Q: A glutamate in a zinc-binding HEXXH motif marks this site on archemetzincin, from Chloroflexota.

The target sequence is: MKIVLIPLGNIDSEIIEELRNKVKAIFHCPVEMETGFSDLAQAYNRQREQYLASELLVILNAGKKGENERVVGIADVDLYAPGLNFVFGEADIRSGTAIISLCRLRQEYYGLPPDKNLFLIRAIKEIVHELGHTFGLGHCSDSKCVMHFSNSLADTDWKEVNFCPKCCPKMEFVI

The starting minibinder is: EEYERYPSDVSFRGAVELGIPVWFNGRWVPFAEITDEELEEALQSDELHPDFKRAIAKALAERRAQ

A model of the two together, with the target as the first chain:
């Protein structure tokens, strides 16, 4: 099993490296970075000023090299899915691809003072959550489980980075 | 061969608590400007995601409890 982080657009390489190290520590498998994509225009919705997450997943899946690989796209643009206001991320279980967006995870988005540690913790929780989907997990009713559905960042901040004892055995991956 | 997609997180609470606009009826609009009748109509929509409708129902109930 290998996890691949792919920057979508212009992402600070220091942020990607910090994310890579944390994801590796959680999953105990190789985590690599690959050359990203700079042109996201096919996913852009001008009226919403947002990017359609499923279109970015199509792009990521086209580059996937094997079945024993999970791909997580790291974007810093606002994402949506049909019928939703926005999403922090989305996973395609069958292709083993996922995407998360950093932009709504920053304090600055809400007019609040910067907090890099809080930002990184939130990003890690979103990555782990989306990877959980690619390993066959659904949402969990335990508000402390990383697989809990977050209605807001407060829900994300409340849950932990770990899979709960009920979700962990259901996963198609052994940690 | 079928895609299974889980939009992982939806937030309506930011719109209520922080005044962040919501994408609603083809526009970015402050939650305070959306009427109870418009929210009730949205709950009957087949075009909105069930998770978003759940968030709307919760926000409407909280508004009415004030």
């Amino acid at each position: 099993m290998k996890i691949v982080l792919i920057p979508l657009g212009n992402i600070d390489s220091e942020i990607i490296e910090e994310l890579r190290n944390k994801v590796k520590a959680i999953f105990h498998c190789p985590v690599e970075m690959e050359t990203g994509f700079s042109d996201l225009a096919q996913a852009y919705n001008r009226q919403r000023e947002q990017y359609l997450a499923s279109e970015l997943l199509v792009i990521l899946n086209a580059g996937k090299k094997g079945e024993n690989e999970r791909v997580v796209g790291i974007a810093d643009v606002d994402l949506y899915a049909p019928g939703l206001n926005f999403v922090f991320g989305e996973a395609d279980i069958r292709s083993g691809t996922a995407i998360i967006s950093l932009c709504r995870l920053r304090q600055e988005y809400y007019g609040l003072p910067p907090d890099k540690n809080l930002f990184l913790i939130r990003a890690i929780k979103e990555i782990v959550h989306e990877l959980g989907h690619t390993f066959g997990l659904g949402h969990c009713s335990d508000s402390k489980c990383v697989m809990h559905f977050s209605n807001s960042l407060a829900d994300t901040d409340w849950k932990e980075v770990n899979f709960c004892p009920k979700c962990c055995p259901k996963m198609e991956f052994v940690i | 061969e079928e895609y299974e997609r889980y939009p992982s997180d939806v937030s309506f609470r930011g719109a209520v608590e922080l005044g962040i606009p919501v994408w609603f009826n083809g526009r970015w609009v402050p939650f305070a400007e959306i009427t109870d009748e418009e929210l009730e109509e949205a709950l009957q929509s087949d075009e909105l995601h069930p998770d978003f409708k759940r968030a709307i129902a919760k926000a409407l109930a909280e508004r009415r409890a004030q």

What is the evidence?

A: Every structure and binding outcome here is a computed prediction, not an assay result. The glutamate is target E130, hydrogen-bonded to binder S8. Replacements are always in the binder.

Q: What about E4D with S11H? E4 grazes target I93, while S11 meets target F86 and S152 and hydrogen-bonds to N151's backbone.

A: The variant is far inferior to the start by the score, with no reliable placement. Histidine may crowd this loop, though E4D could contribute.

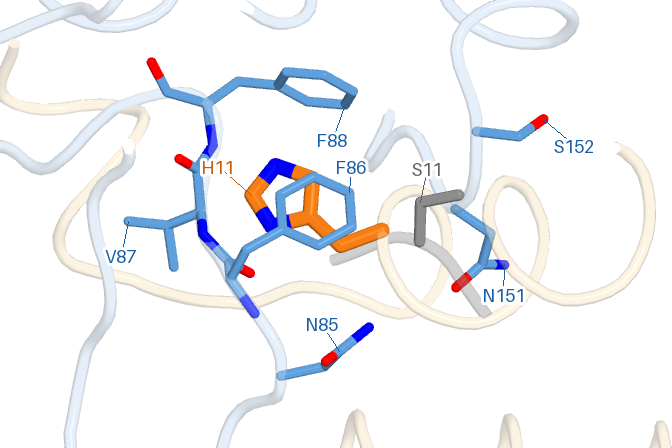
S11H overlaid on the earlier pose near F86 and N151, with old side chains gray, new ones orange and target residues blue. The close-ups each come from a single predicted structure, whose polar contacts are dashed; the text follows the consensus of the predictions, so the two can differ.

Q: And D9N with S11I? D9 lies against target F88 and S150, near E126's like charge.

A: By the score, it is inferior. N9 removes that repulsion but loses a backbone bond to F88. I11 reaches target L153 but gives up the N151 bonds. Those losses may outweigh the added packing.

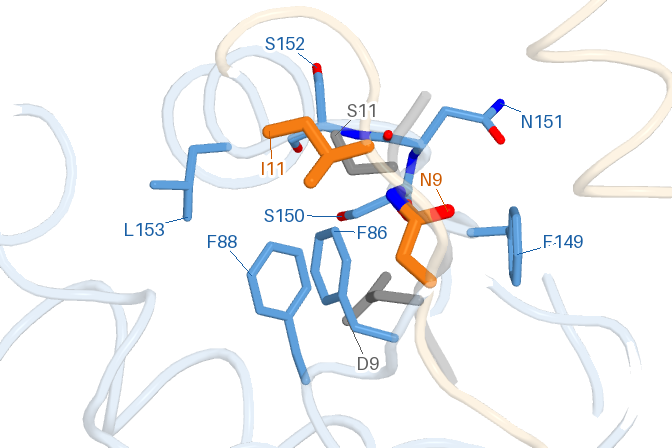
D9N and S11I beside F88, S150 and N151.

Q: I20T with E47D? I20 rests against target Y109 and Y110, and E47 brushes target G83.

A: This is inferior by the score. T20 retains only Y110, D47 stays marginal, and binder V10 shifts its contacts. Smaller, polar threonine probably covers the tyrosines less well.

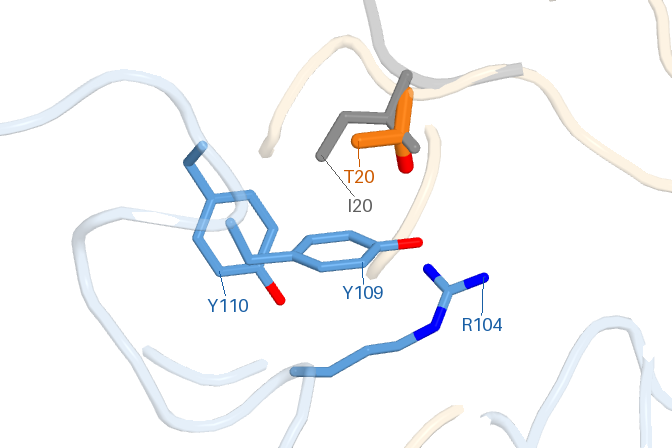
I20T beside Y109 and Y110.

Q: P21Q with D51F? P21 skims target N85, and helical D51 meets target F149.

A: The score rates it far inferior, and its position is uncertain. Losing proline's rigidity or adding a bulky ring could be responsible.

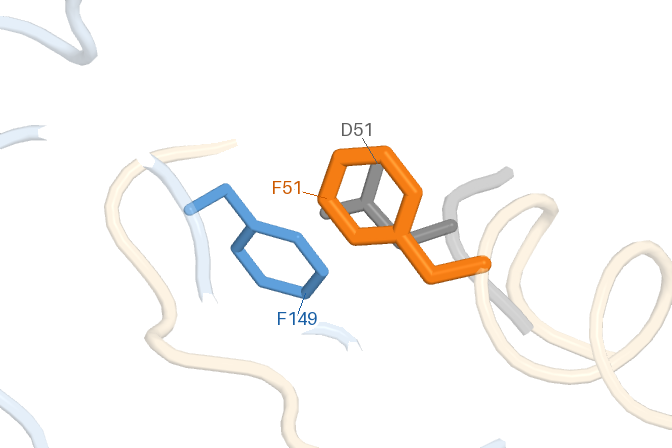
D51F beside F149.

Q: V10G with L18F? V10 contacts target L84 and F149 and bonds to S150's backbone. Helical L18 touches target Y110.

A: Superior by the score, this becomes the running best. F18 spans target Y110 and L112, while G10 only grazes N151. Binder D9 loses some contacts but also its closeness to target E126. Broader hydrophobic cover, less repulsion or both may help.

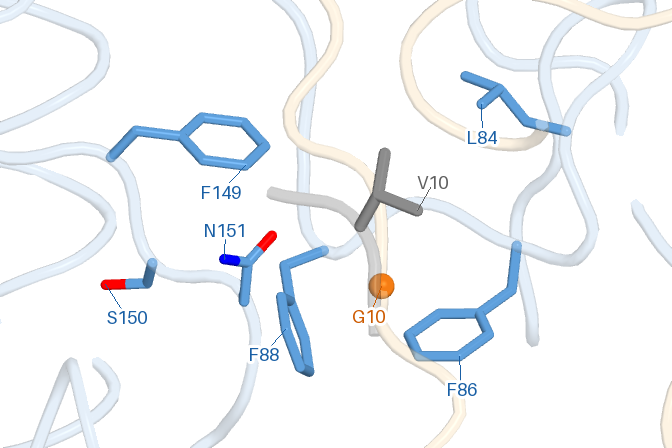
V10G near L84, F149 and S150.

Q: E4M with V22Y? E4 lightly touches target A91 and I93, and strand residue V22 brushes target N85.

A: It is far inferior to the running best by the score and has no dependable pose. Such light original contacts do not explain why.

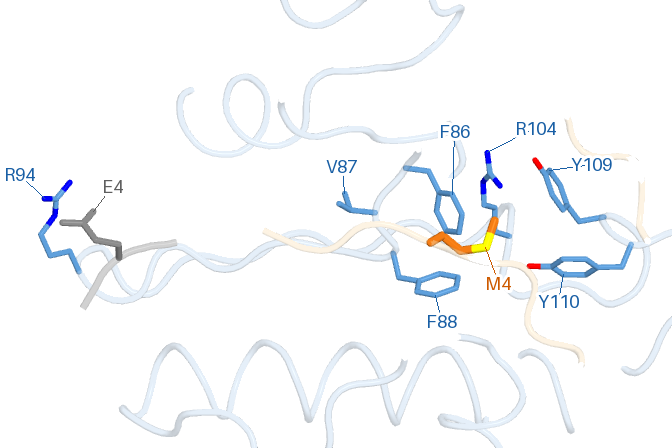
E4M overlaid on the earlier pose, with target residues including F88, R94 and Y110.

Q: D9Y with S11G? D9 now only skims target F86 and F88, and S11 has a backbone bond to target N151.

A: The pair is superior by the score and is carried forward. Y9 lies against target L84, N85 and F86 and hydrogen-bonds to N85, which loses its bond to binder W23. G11 makes little contact, and binder E4 gains a backbone bond to target I93. The ring plausibly suits this largely hydrophobic loop, with glycine perhaps giving it room.

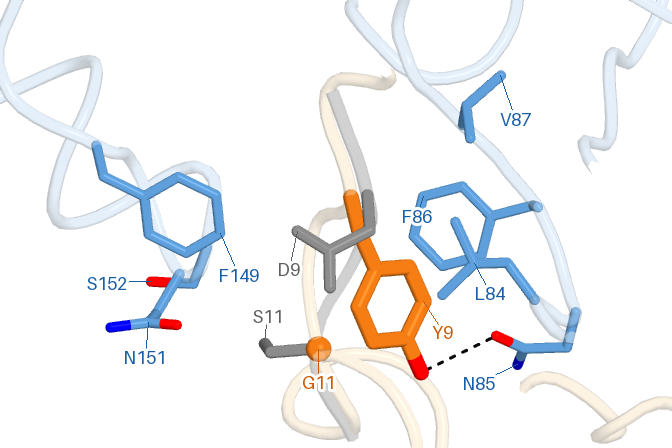
D9Y and S11G beside L84, N85 and F86.

Q: E4K with E47I? E4 holds that backbone bond, and E47 still brushes target G83.

A: The score is essentially unchanged, so the running best stands. Both contacts persist, as suits a bond that needs no particular side chain. A new salt bridge from binder E1 to target R94 brings no evident benefit.

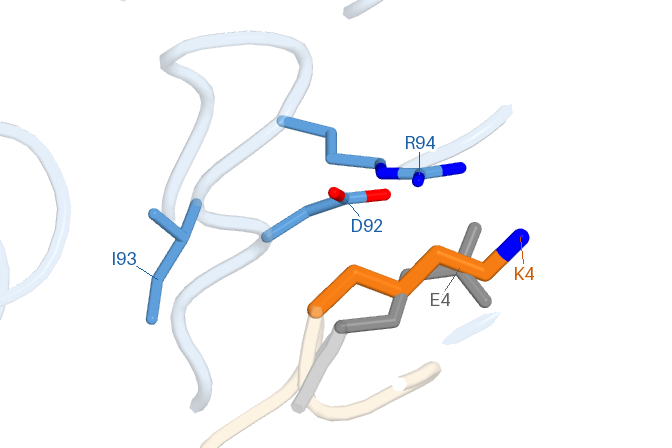
E4K beside D92, I93 and R94.

Q: F12M with R13D, in the first helix? F12 has no lasting target contact, and R13 touches target S152.

A: This variant is superior by the score and becomes the running best. M12 also lacks steady contact, D13 keeps S152, and binder F52 regains target L84. These contacts leave the gain largely unexplained.

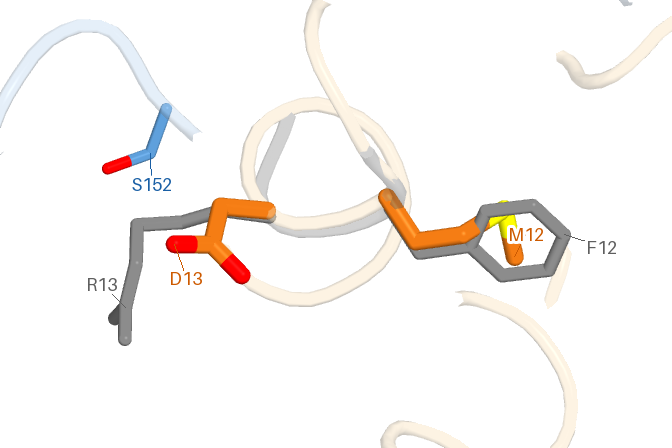
R13D and F12M, with target S152.

Q: R5K with Y9K? Strand residue R5 meets target S54, E90 and D92, while Y9 covers target L84 through F86.

A: By the score, it is far inferior. K5 keeps only D92, and K9 trades N85 and F86 for target F149. Lysine probably replaces neither arginine's broad tip nor tyrosine's flat ring well, though their shares are unknown.

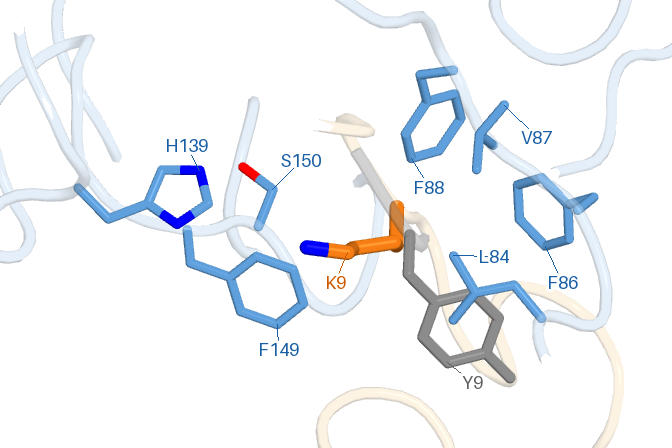
Y9K near L84, F86 and F149.

Q: W23T with E47N? Strand residue W23 lies against target Q47, R48 and N85, while E47 is peripheral.

A: The result is far inferior by the score, with no trustworthy pose. Threonine likely cannot span what tryptophan does, although E47N is not tested alone.

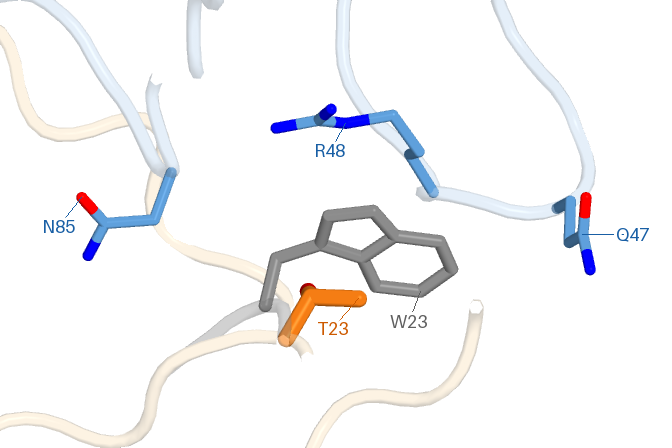
W23T overlaid on the earlier pose near Q47, R48 and N85.

Q: Y3S with L48I? Y3 leans on target R94, and L48 grazes target G83.

A: It is level with the running best by the score and is not kept. S3 has no steady contact and I48 remains marginal, so the R94 contact seems dispensable.

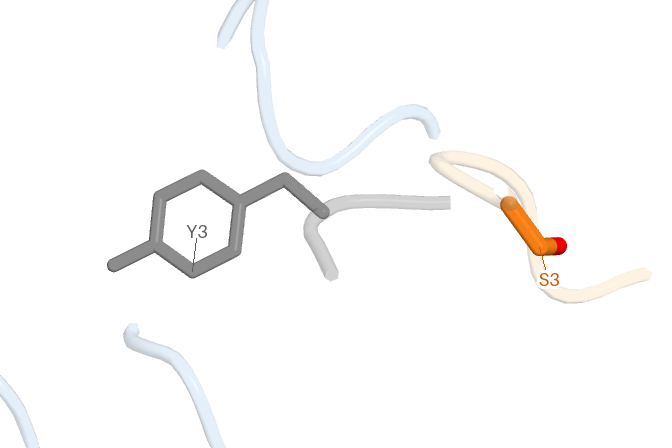
Y3S, with the old binder overlaid on the new pose and no target residue close enough to draw.

Q: F18Y with L48Y? F18 covers target Y110 and L112, and L48 again just reaches target G83.

A: The score hardly differs, and the running best remains. Both tyrosines keep those contacts, though binder F52 loses target L84. Either aromatic ring appears to serve at 18.

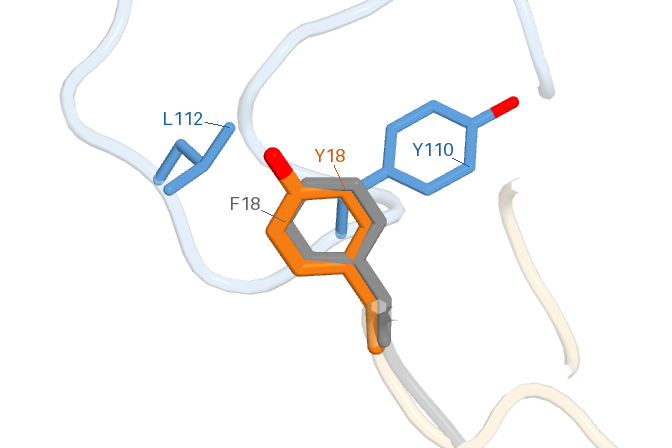
F18Y beside Y110 and L112.

Q: G10Q with L48I? G10 lightly touches target F86, F88, N151 and S152, and L48 skims G83.

A: This is inferior by the score, although Q10 contacts target F88, S150 and S152 and hydrogen-bonds to T156 and L153's backbone. I48 is unchanged in contact and is tolerated alongside Y3S, so glutamine is the likelier cause. It may strain the loop or shed water at too high a cost.

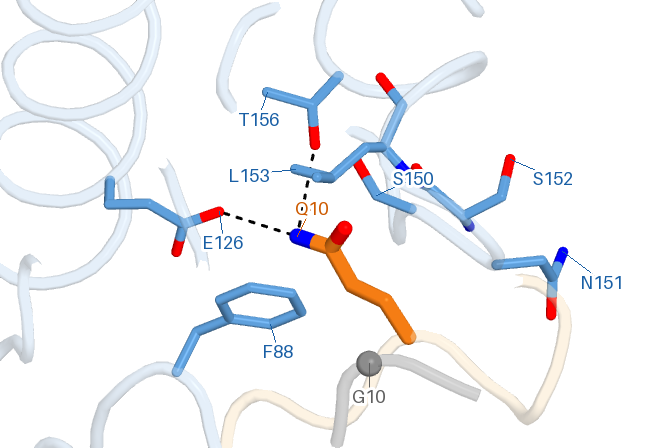
G10Q near F88, L153 and T156.

Q: Y3K with Y9F? Y3 touches target R94, and Y9 has its three loop contacts and the N85 bond.

A: The two designs are comparable by the score, so neither replacement is kept. K3 brushes target I93, F9 retains only L84, and binder W23 recovers its bond to N85. The ring may matter more than its hydroxyl.

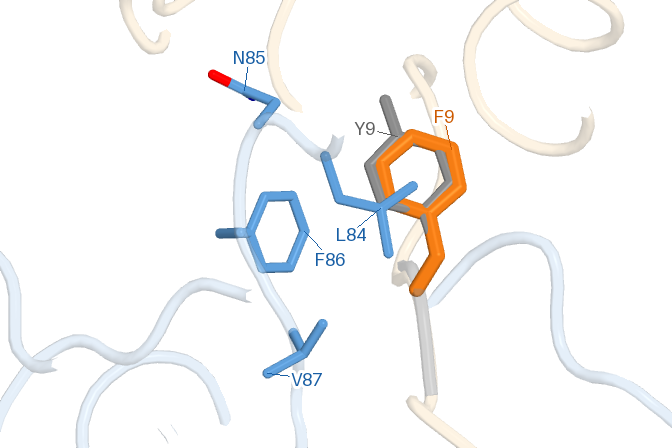
Y9F beside L84, N85 and F86.

Q: Which design is best overall?

A: The one carrying D9Y, V10G, S11G, F12M, R13D and L18F. It is far superior to the start by the score, with a confidently predicted interface.

Its sequence is: EEYERYPSYGGMDGAVEFGIPVWFNGRWVPFAEITDEELEEALQSDELHPDFKRAIAKALAERRAQ

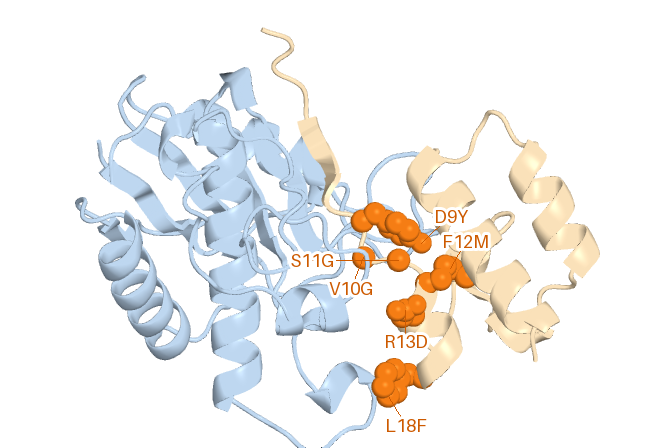
The final complex, target pale blue and binder pale orange, with side chains that differ from the start as orange spheres.

Q: What does this target want from a binder?

A: The predictions favor a strand whose Y6 and S8 pair with the backbone of target A91, G89 and F88, with S8 bonding to E130 and R5 lying by E90 and D92. They favor an aromatic at binder 9 against target L84, followed by two glycines. Target Y109, Y110 and L112 suit an aromatic at binder 18 and isoleucine at 20. Binder W23 and W28 cover the target's R48 region, while H49 and F52 hold its G83 to N85 loop.

Since replacements come in pairs, the cautions are tentative: avoid bulk at binder 10 and 11, lysines at 5 and 9, and threonine at 20 or 23. Extra hydrogen bonds alone do not ensure stronger predicted binding.